# A nanobody against a bacterial HicB family protein

The surface this nanobody covers on its target, a bacterial HicB family protein, consists of a helix, a short strand and the adjoining loops. The helix mixes acidic and hydrophobic side chains, while the strand offers backbone groups for hydrogen bonding.

The target sequence: MSAIRLTSAIIRQGEWFVARCLEVEVTSQGKTLEDALNNLQEALELYFEDHDAPTGTTPIIAPVEVNVQ

The starting nanobody: QVQLQESGGGLVQAGGSLRLSCAASGTTSPIAKSGWYRQAPGKEREFVATILYFGSTNYADSVKGRFTISRDNAKNTVYLQMNSLKPEDTAVYYCAVRRFGSKSPRYWGQGTQVTVSS

The predicted pose of the binder on its target:
């Protein structure tokens, strides 16, 4: 059994941190950043009971500028 | 400890719909993952759909767009809405749940038969 590295994006929403995995459709939340990440790890482990691990793809995180009114 | 009771199976013509229910009892602990799995005669049990504690849903490709998993936390019940049913969907459908913790066992229901006639 080997560990895989996945990518999360985390946004603060009020009193909560919401963590979303970028490679697969799994989210979690927690009162602290650490809690949100720990909860995401557990959720991902449960997800992979029914799904194969993603192969070789790492997301690219980049800013994009848009004009808004 | 955790007991699961499926209901809603039956015989339906192709193109029809069924809604499966799975009521959990015997625990007040949060359910980390609820899911539906199915087994057709002569085949291995296969994944159909799951819903995770924070609401993420995932589906097998063969049912995507036709089946919807949902839950009612107040009733400790998970549902599978099955639309546009095909004969290939004929199987015994099982619900299963996991509580939090990597060592928590998976609890299975007894299954409910779904038969889709052409």
């Amino acid at each position: 059994m080997s560990a895989i590295r996945l990518t999360s994006a985390i946004i603060r929403q009020g009193e909560w941190f919401v963590a979303r995995c970028l490679e697969v459709e799994v989210t979690s939340q927690g009162k602290t950043l650490e809690d949100a990440l720990n909860n995401l790890q557990e959720a991902l482990e449960l997800y992979f009971e029914d799904h194969d691990a993603p192969t070789g793809t790492t997301p690219i995180i980049a800013p994009v500028e848009v004009n808004v009114q | 400890q955790v007991q699961l009771q499926e209901s809603g199976g039956g015989l339906v013509q192709a193109g029809g719909s069924l809604r499966l229910s799975c009521a959990a009892s015997g625990t007040t602990s949060p359910i980390a993952k609820s899911g539906w799995y199915r087994q057709a005669p002569g085949k291995e049990r296969e994944f159909v759909a799951t819903i995770l504690y924070f609401g993420s849903t995932n589906y097998a490709d063969s049912v995507k767009g036709r089946f919807t998993i949902s839950r009612d936390n107040a009733k400790n019940t998970v549902y599978l809405q099955m639309n546009s049913l095909k004969p290939e969907d004929t199987a015994v459908y099982y619900c299963a749940v996991r509580r939090f913790g990597s060592k928590s066992p998976r609890y299975w229901g007894q299954g409910t038969q779904v038969t889709v006639s052409s």

Numbering runs sequentially along each chain and follows no antibody scheme. Every structure and outcome here is a computer prediction, untested by experiment. Each candidate is made from the working design, the best so far, and compared with it.

## CDR2 at the strand, CDR3 at the helix

Is predicted binding better after F54L/G55D/R99K, or not? It is far worse. In the starting design, the binder's Phe54 in CDR2 lies against the target's Ser28, Gln29 and Asn39, while its Gly55 and Arg99 make no lasting contact. The candidate cannot be placed reliably on the target. Leucine may cover that patch less well than a flat ring, or aspartate may strain the loop where glycine was.

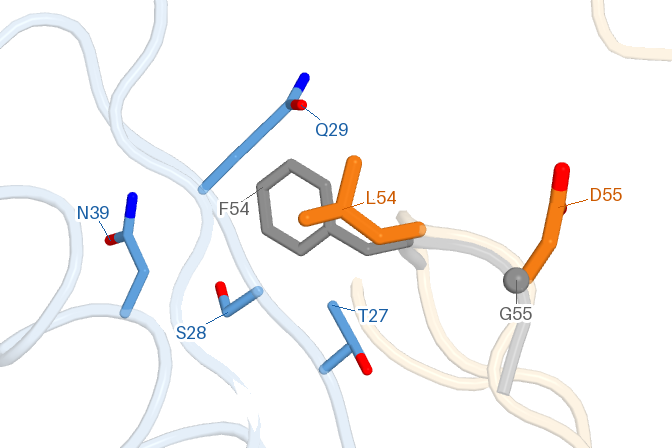
F54L and G55D near target Thr27, Ser28, Gln29 and Asn39, with old side chains in gray, new ones in orange and target residues in blue. The close-ups each come from a single predicted structure, whose polar contacts are dashed; the text goes by what most predictions agree on, which may be fewer bonds.

True or false: S56Y/F100W changes predicted binding very little. False; it deteriorates sharply. The binder's Ser56 hydrogen-bonds to the backbone and side chain of target Thr27, and its Phe100, in CDR3, rests on target Glu42. Both replacements are bulkier, so crowding is plausible, but the candidate has no dependable docking position in which to check.

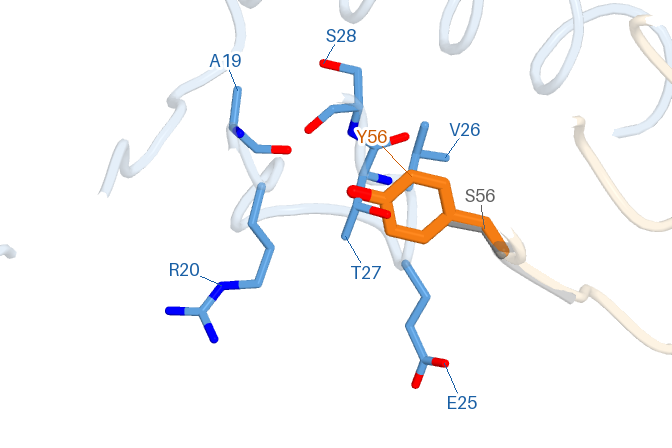
S56Y laid onto the working design's pose, near target Glu25, Val26, Thr27 and Ser28.

Would you expect S56P/T57N/R98G to help the binder engage the target? No, it is predicted to hinder engagement severely. Proline lacks the hydroxyl and backbone NH that serine can offer target Thr27. Glycine removes the binder's Arg98 side chain, which lies along target Leu46 and pairs with Glu49. Binder Thr57 only grazes target Glu25, making the other mutations likelier causes, though no clear complex emerges.

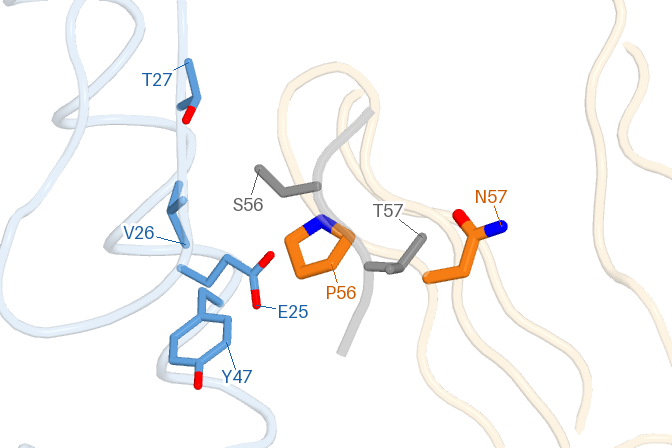
S56P and T57N beside target Glu25, Val26, Thr27 and Tyr47.

Does the T57D/F100W/R106Y candidate hold on more tightly? Seemingly not; its predicted grip loosens, and its placement becomes uncertain. Aspartate brings a negative charge near target Glu25, tryptophan enlarges the ring beside target Glu42, and tyrosine cannot keep binder Arg106's salt bridge to target Glu49. A more negative binder may suit this acidic surface less well.

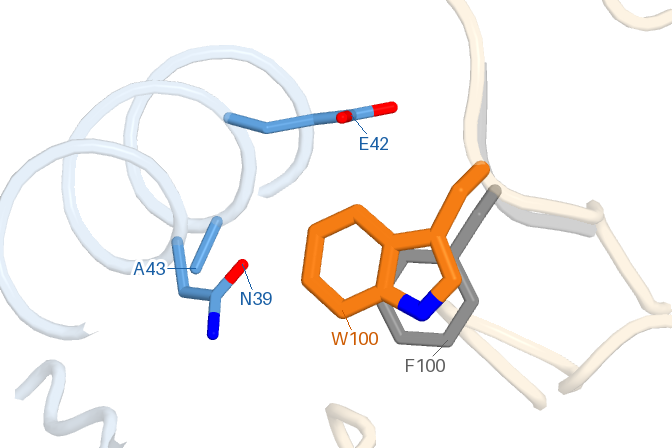
F100W with target Asn39, Glu42 and Ala43.

Does S56K/F100N/S102E leave binding unchanged? No, computed binding drops a long way. A long, charged chain replaces the serine bonded to target Thr27, the ring on target Glu42 goes, and an acid replaces binder Ser102, which brushes that same glutamate. Repulsion is a reasonable guess, but the new contacts cannot be read with confidence. The starting nanobody remains the working design.

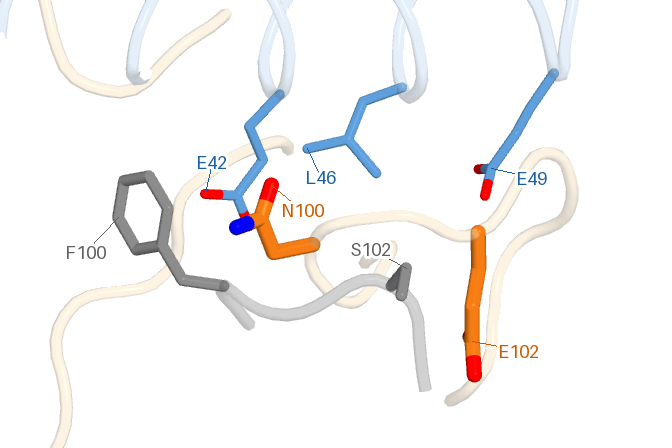
F100N and S102E overlaid on the working design's pose, with target Glu42, Leu46 and Glu49.

## The helix face and its neighboring loops

In what direction, if any, would L52F/N58H/S102R move predicted binding? Upward. The binder's Leu52 touches target Val26 and Ala43, whereas phenylalanine there settles against Ala43, Leu46 and Tyr47, the hydrophobic part of the helix. Binder His58 keeps asparagine's contacts with target Tyr47 and His51 and adds a hydrogen bond to the Glu25 backbone. Binder Arg102 forms a salt bridge with target Glu45.

Any of these could contribute, and the gain comes even though binder Ser56 loses its bond to the side chain of target Thr27. This candidate becomes the working design.

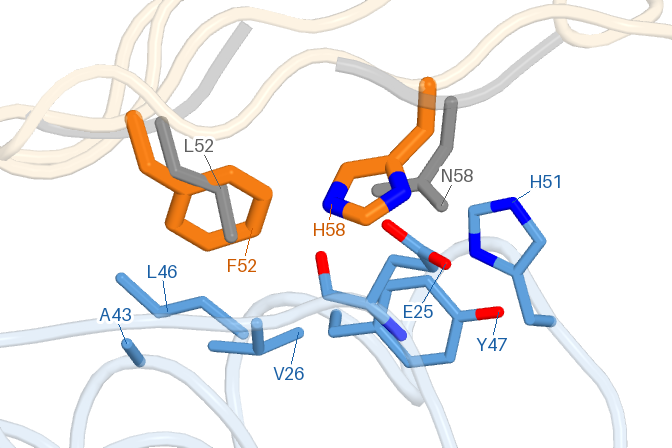
N58H and L52F among target Glu25, Val26, Ala43, Leu46, Tyr47 and His51.

Is binding better after H58R/R99K? No, it is predicted to be much worse. The binder gives up the His58 ring that fits between target Glu25, Tyr47 and His51, and no trustworthy arrangement results. Since binder Arg99 only skims target Glu42 and lysine keeps its charge, suspicion falls mainly on the long arginine at position 58.

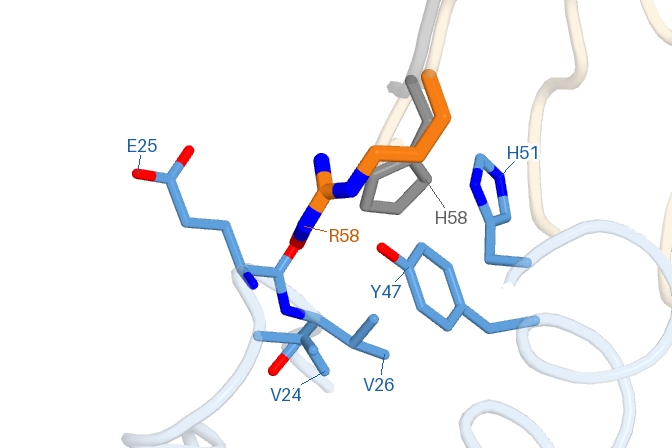
H58R near target Glu25, Val26, Tyr47 and His51.

True or false: compared with the working design, S56Q/H58W/R98M makes little difference. False; modelled binding deteriorates badly. Glutamine and tryptophan add bulk where binder Ser56 and His58 bond to the target's backbone. Methionine might still cover target Leu46, but it cannot replace arginine's salt bridge to Glu49. With no convincing complex, these possible costs cannot be separated.

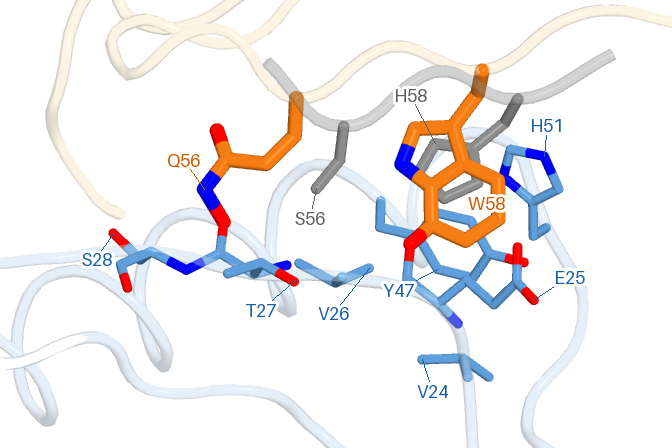
H58W and S56Q with target Glu25, Val26, Thr27, Tyr47 and His51.

## Along the strand

Would you expect S56M/R102H to help engagement? No, predicted engagement seems about the same. Binder Met56 trades serine's hydrogen bond for packing against target Val26 and Thr27. Binder His102 loses the salt bridge to target Glu45 and only grazes it and Glu42. New packing may offset the losses, so position 56 can evidently take some larger side chains. Neither mutation is kept.

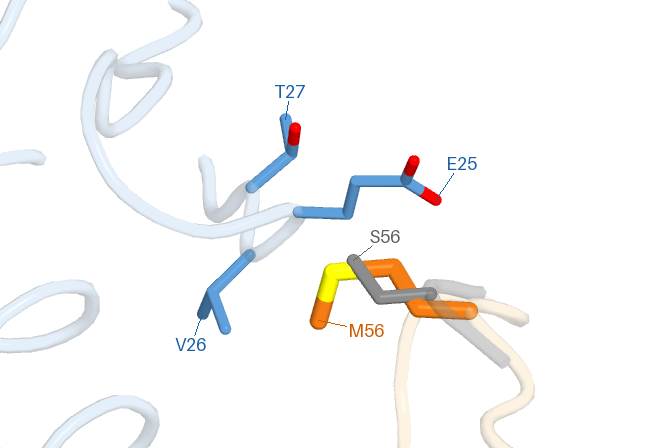
S56M beside target Glu25, Val26 and Thr27.

Does the F54Y candidate hold the target more tightly? Seemingly yes, by prediction. Binder Tyr54 keeps the ring's contacts with target Ser28, Gln29 and Asn39, reaches Thr27 as well, and gains a hydrogen bond to Asn39. Nearby, binder Ser56 recovers its bond to the side chain of target Thr27. The added hydroxyl is the only change, and it probably suits this polar patch by supplying a bonding partner without sacrificing the ring. F54Y joins the working design.

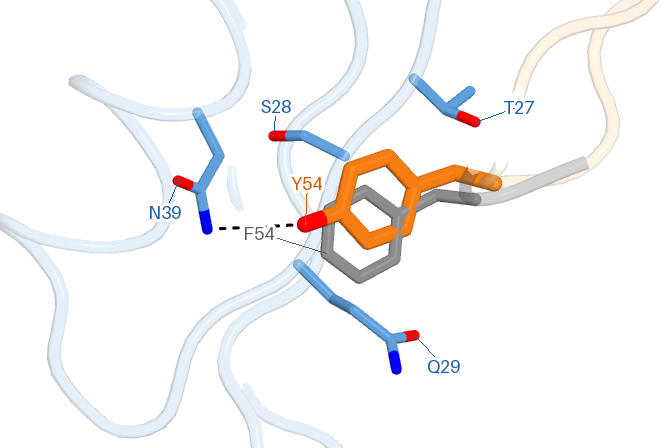
F54Y with target Thr27, Ser28, Gln29 and Asn39.

## Around the target's Tyr47

Does F52D/F100W leave binding unchanged? No, predicted binding falls steeply. Aspartate puts a charge where binder Phe52 meets target Ala43, Leu46 and Tyr47, and burying a charge among such side chains is usually costly. Binder Phe100 by now only brushes target Glu42, so F52D seems the likelier cause, although the candidate finds no settled position.

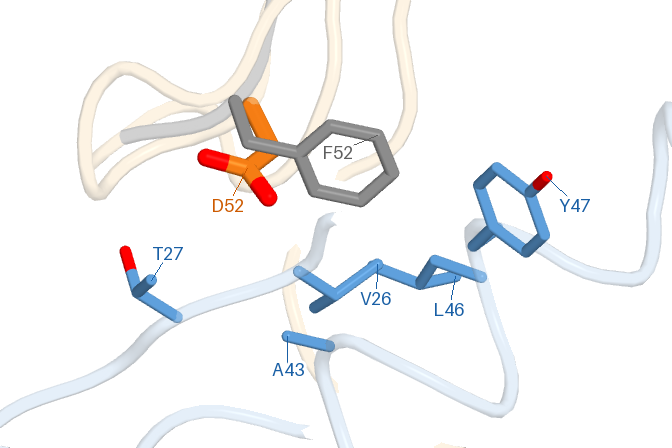
F52D near target Val26, Ala43, Leu46 and Tyr47.

Which way, if any, would F52W/H58D move computed binding? Far downward. Tryptophan may be too large for the helix patch that phenylalanine occupies. Aspartate removes the ring against target Tyr47 and His51 and sets an acid near Glu25. Either could explain why no reliable complex appears.

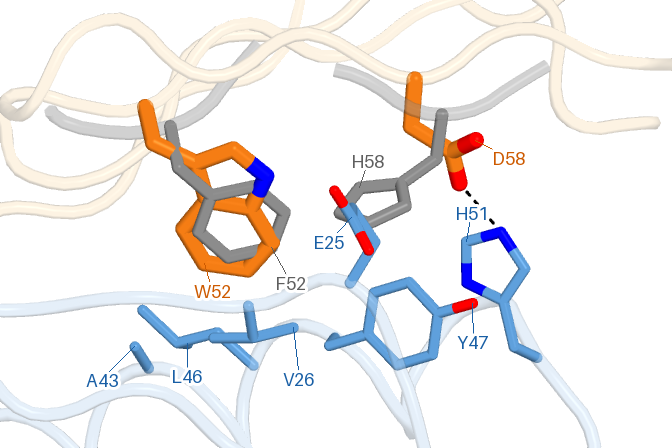
F52W and H58D among target Glu25, Ala43, Leu46, Tyr47 and His51.

Is predicted binding better after H58K alone, or not? It is far worse, and the binder's placement is again unclear. Here the cause is isolated to position 58. Histidine bonds to the backbone of target Glu25 while nestling against Glu25, Tyr47 and His51, and a flexible, charged lysine presumably cannot do both jobs. Even on an acidic target, positive charge has to suit its local site.

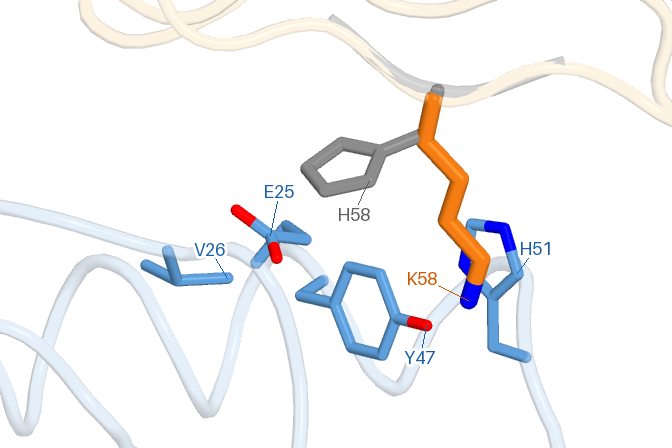
H58K superimposed on the working design's pose, with target Glu25, Val26, Tyr47 and His51.

## The binder's loops and the acidic side of the helix

True or false: I31L/S104G changes binding very little. False; predicted binding improves. Neither binder position 31, in CDR1, nor 104, in CDR3, holds a steady contact with the target before or after. Binder Arg102 does gain packing against target Glu42, which may reflect a shift in loop shape, but direct contacts do not explain the result. Both mutations are carried forward.

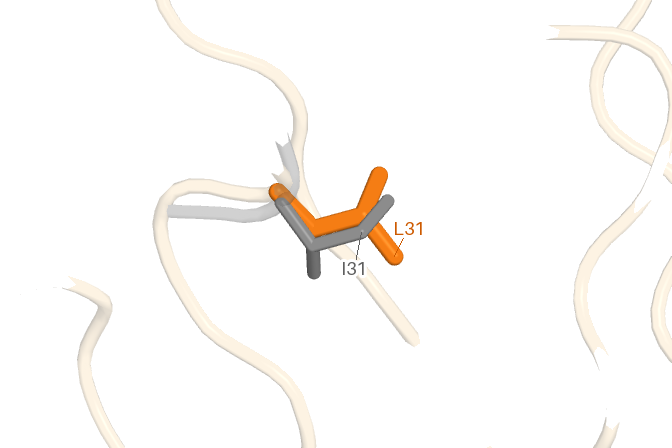
I31L in the binder, with no target residue near enough to draw.

Would you expect R106Y to help this binder engage? No, it is expected to hinder engagement greatly. In the working design, binder Arg106 forms salt bridges with target Glu49 and Asp50, which the neutral tyrosine hardly reaches. Farther off, binder Tyr54 loses touch with target Thr27, and binder Arg102 stops packing against target Glu42. The charge pairing may therefore steady the wider interface.

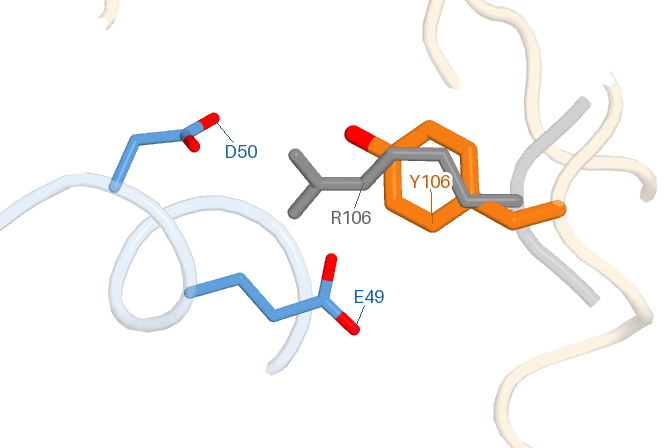
R106Y beside target Glu49 and Asp50.

## Across strand and helix

Does the Y54I/S56A/R102K candidate hold on more tightly? Seemingly not; its modelled grip is far looser. Binder Ile54 still covers target Thr27, Ser28 and Gln29 but loses Asn39. Alanine gives up binder Ser56's hydrogen bonds, which now reach target Glu25 as well as Thr27.

On the helix, binder Arg102 has come to lie along target Gln41 and Glu42, hydrogen-bonding to Glu42 and the Asn38 backbone, whereas lysine makes only glancing contact. Binder Phe100 also slips off target Glu42. The losses are too widespread to assign to one mutation.

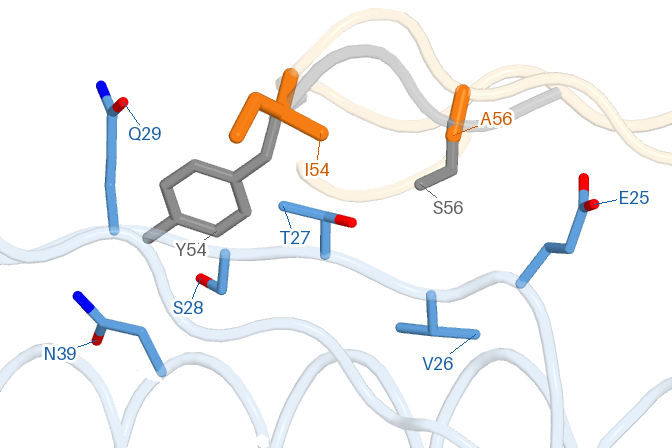
Y54I and S56A along target Glu25 through Gln29, with Asn39.

Does F52Y/R99F leave binding unchanged? No, predicted binding goes down sharply. Tyrosine adds a hydroxyl where binder Phe52 meets target Ala43, Leu46 and Tyr47, and it may be buried there without a partner. R99F also removes a positive charge near target Glu42. The complex is too uncertain to tell which matters more.

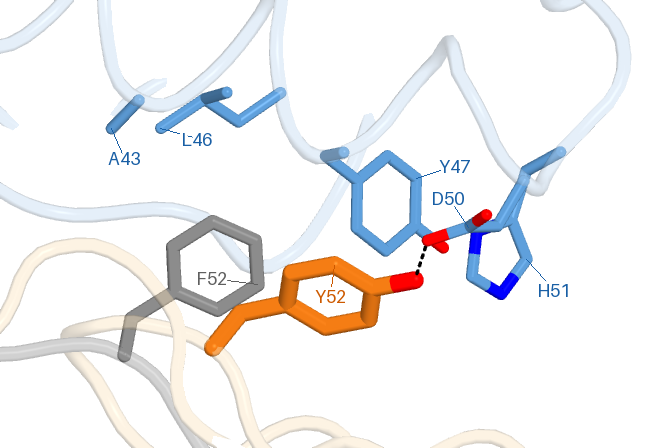
F52Y with target Ala43, Leu46, Tyr47, Asp50 and His51.

## The whole interface

The best design overall carries I31L/L52F/F54Y/N58H/S102R/S104G. It is predicted to bind far better than the start, with moderate confidence in the modelled interface.

Its sequence: QVQLQESGGGLVQAGGSLRLSCAASGTTSPLAKSGWYRQAPGKEREFVATIFYYGSTHYADSVKGRFTISRDNAKNTVYLQMNSLKPEDTAVYYCAVRRFGRKGPRYWGQGTQVTVSS

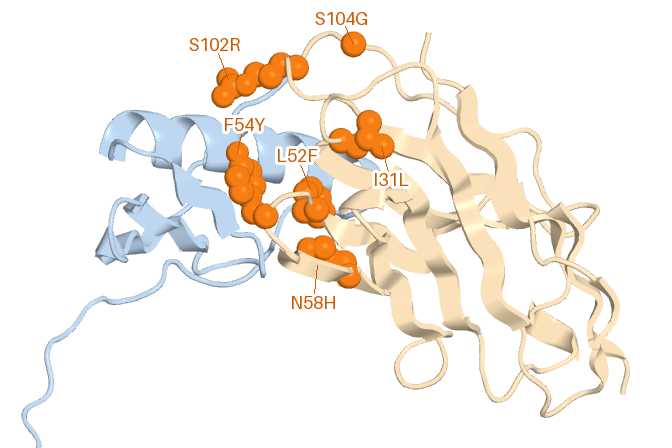
The final complex, with the target in pale blue, the binder in pale orange and side chains that differ from the start as orange spheres.

What, then, does this target want? In the binder's CDR2, the predictions favor phenylalanine at 52 for the hydrophobic helix face, tyrosine at 54 for the polar patch around target Asn39, and histidine at 58 to combine packing with a backbone hydrogen bond. Serine at 56 bonds along the strand, though methionine is tolerated in one combination.

Facing the target's acids, they favor arginine at binder positions 98, 102 and 106, with the clearest evidence at 106. The binder's Lys33, Tyr37 and Phe47 also gather around target Asp50, and its Phe100 and Gly101 meet target Glu42, but none is tested alone. Its Leu31 and Gly104 are favored as a pair, apparently for indirect reasons.

The predictions argue directly against lysine at binder position 58 and tyrosine at 106. More tentatively, because those mutations come in groups, they discourage charged, polar or oversized side chains at 52, other charged or bulky ones at 58, loss of the ring at 54, and new acids facing this already acidic surface.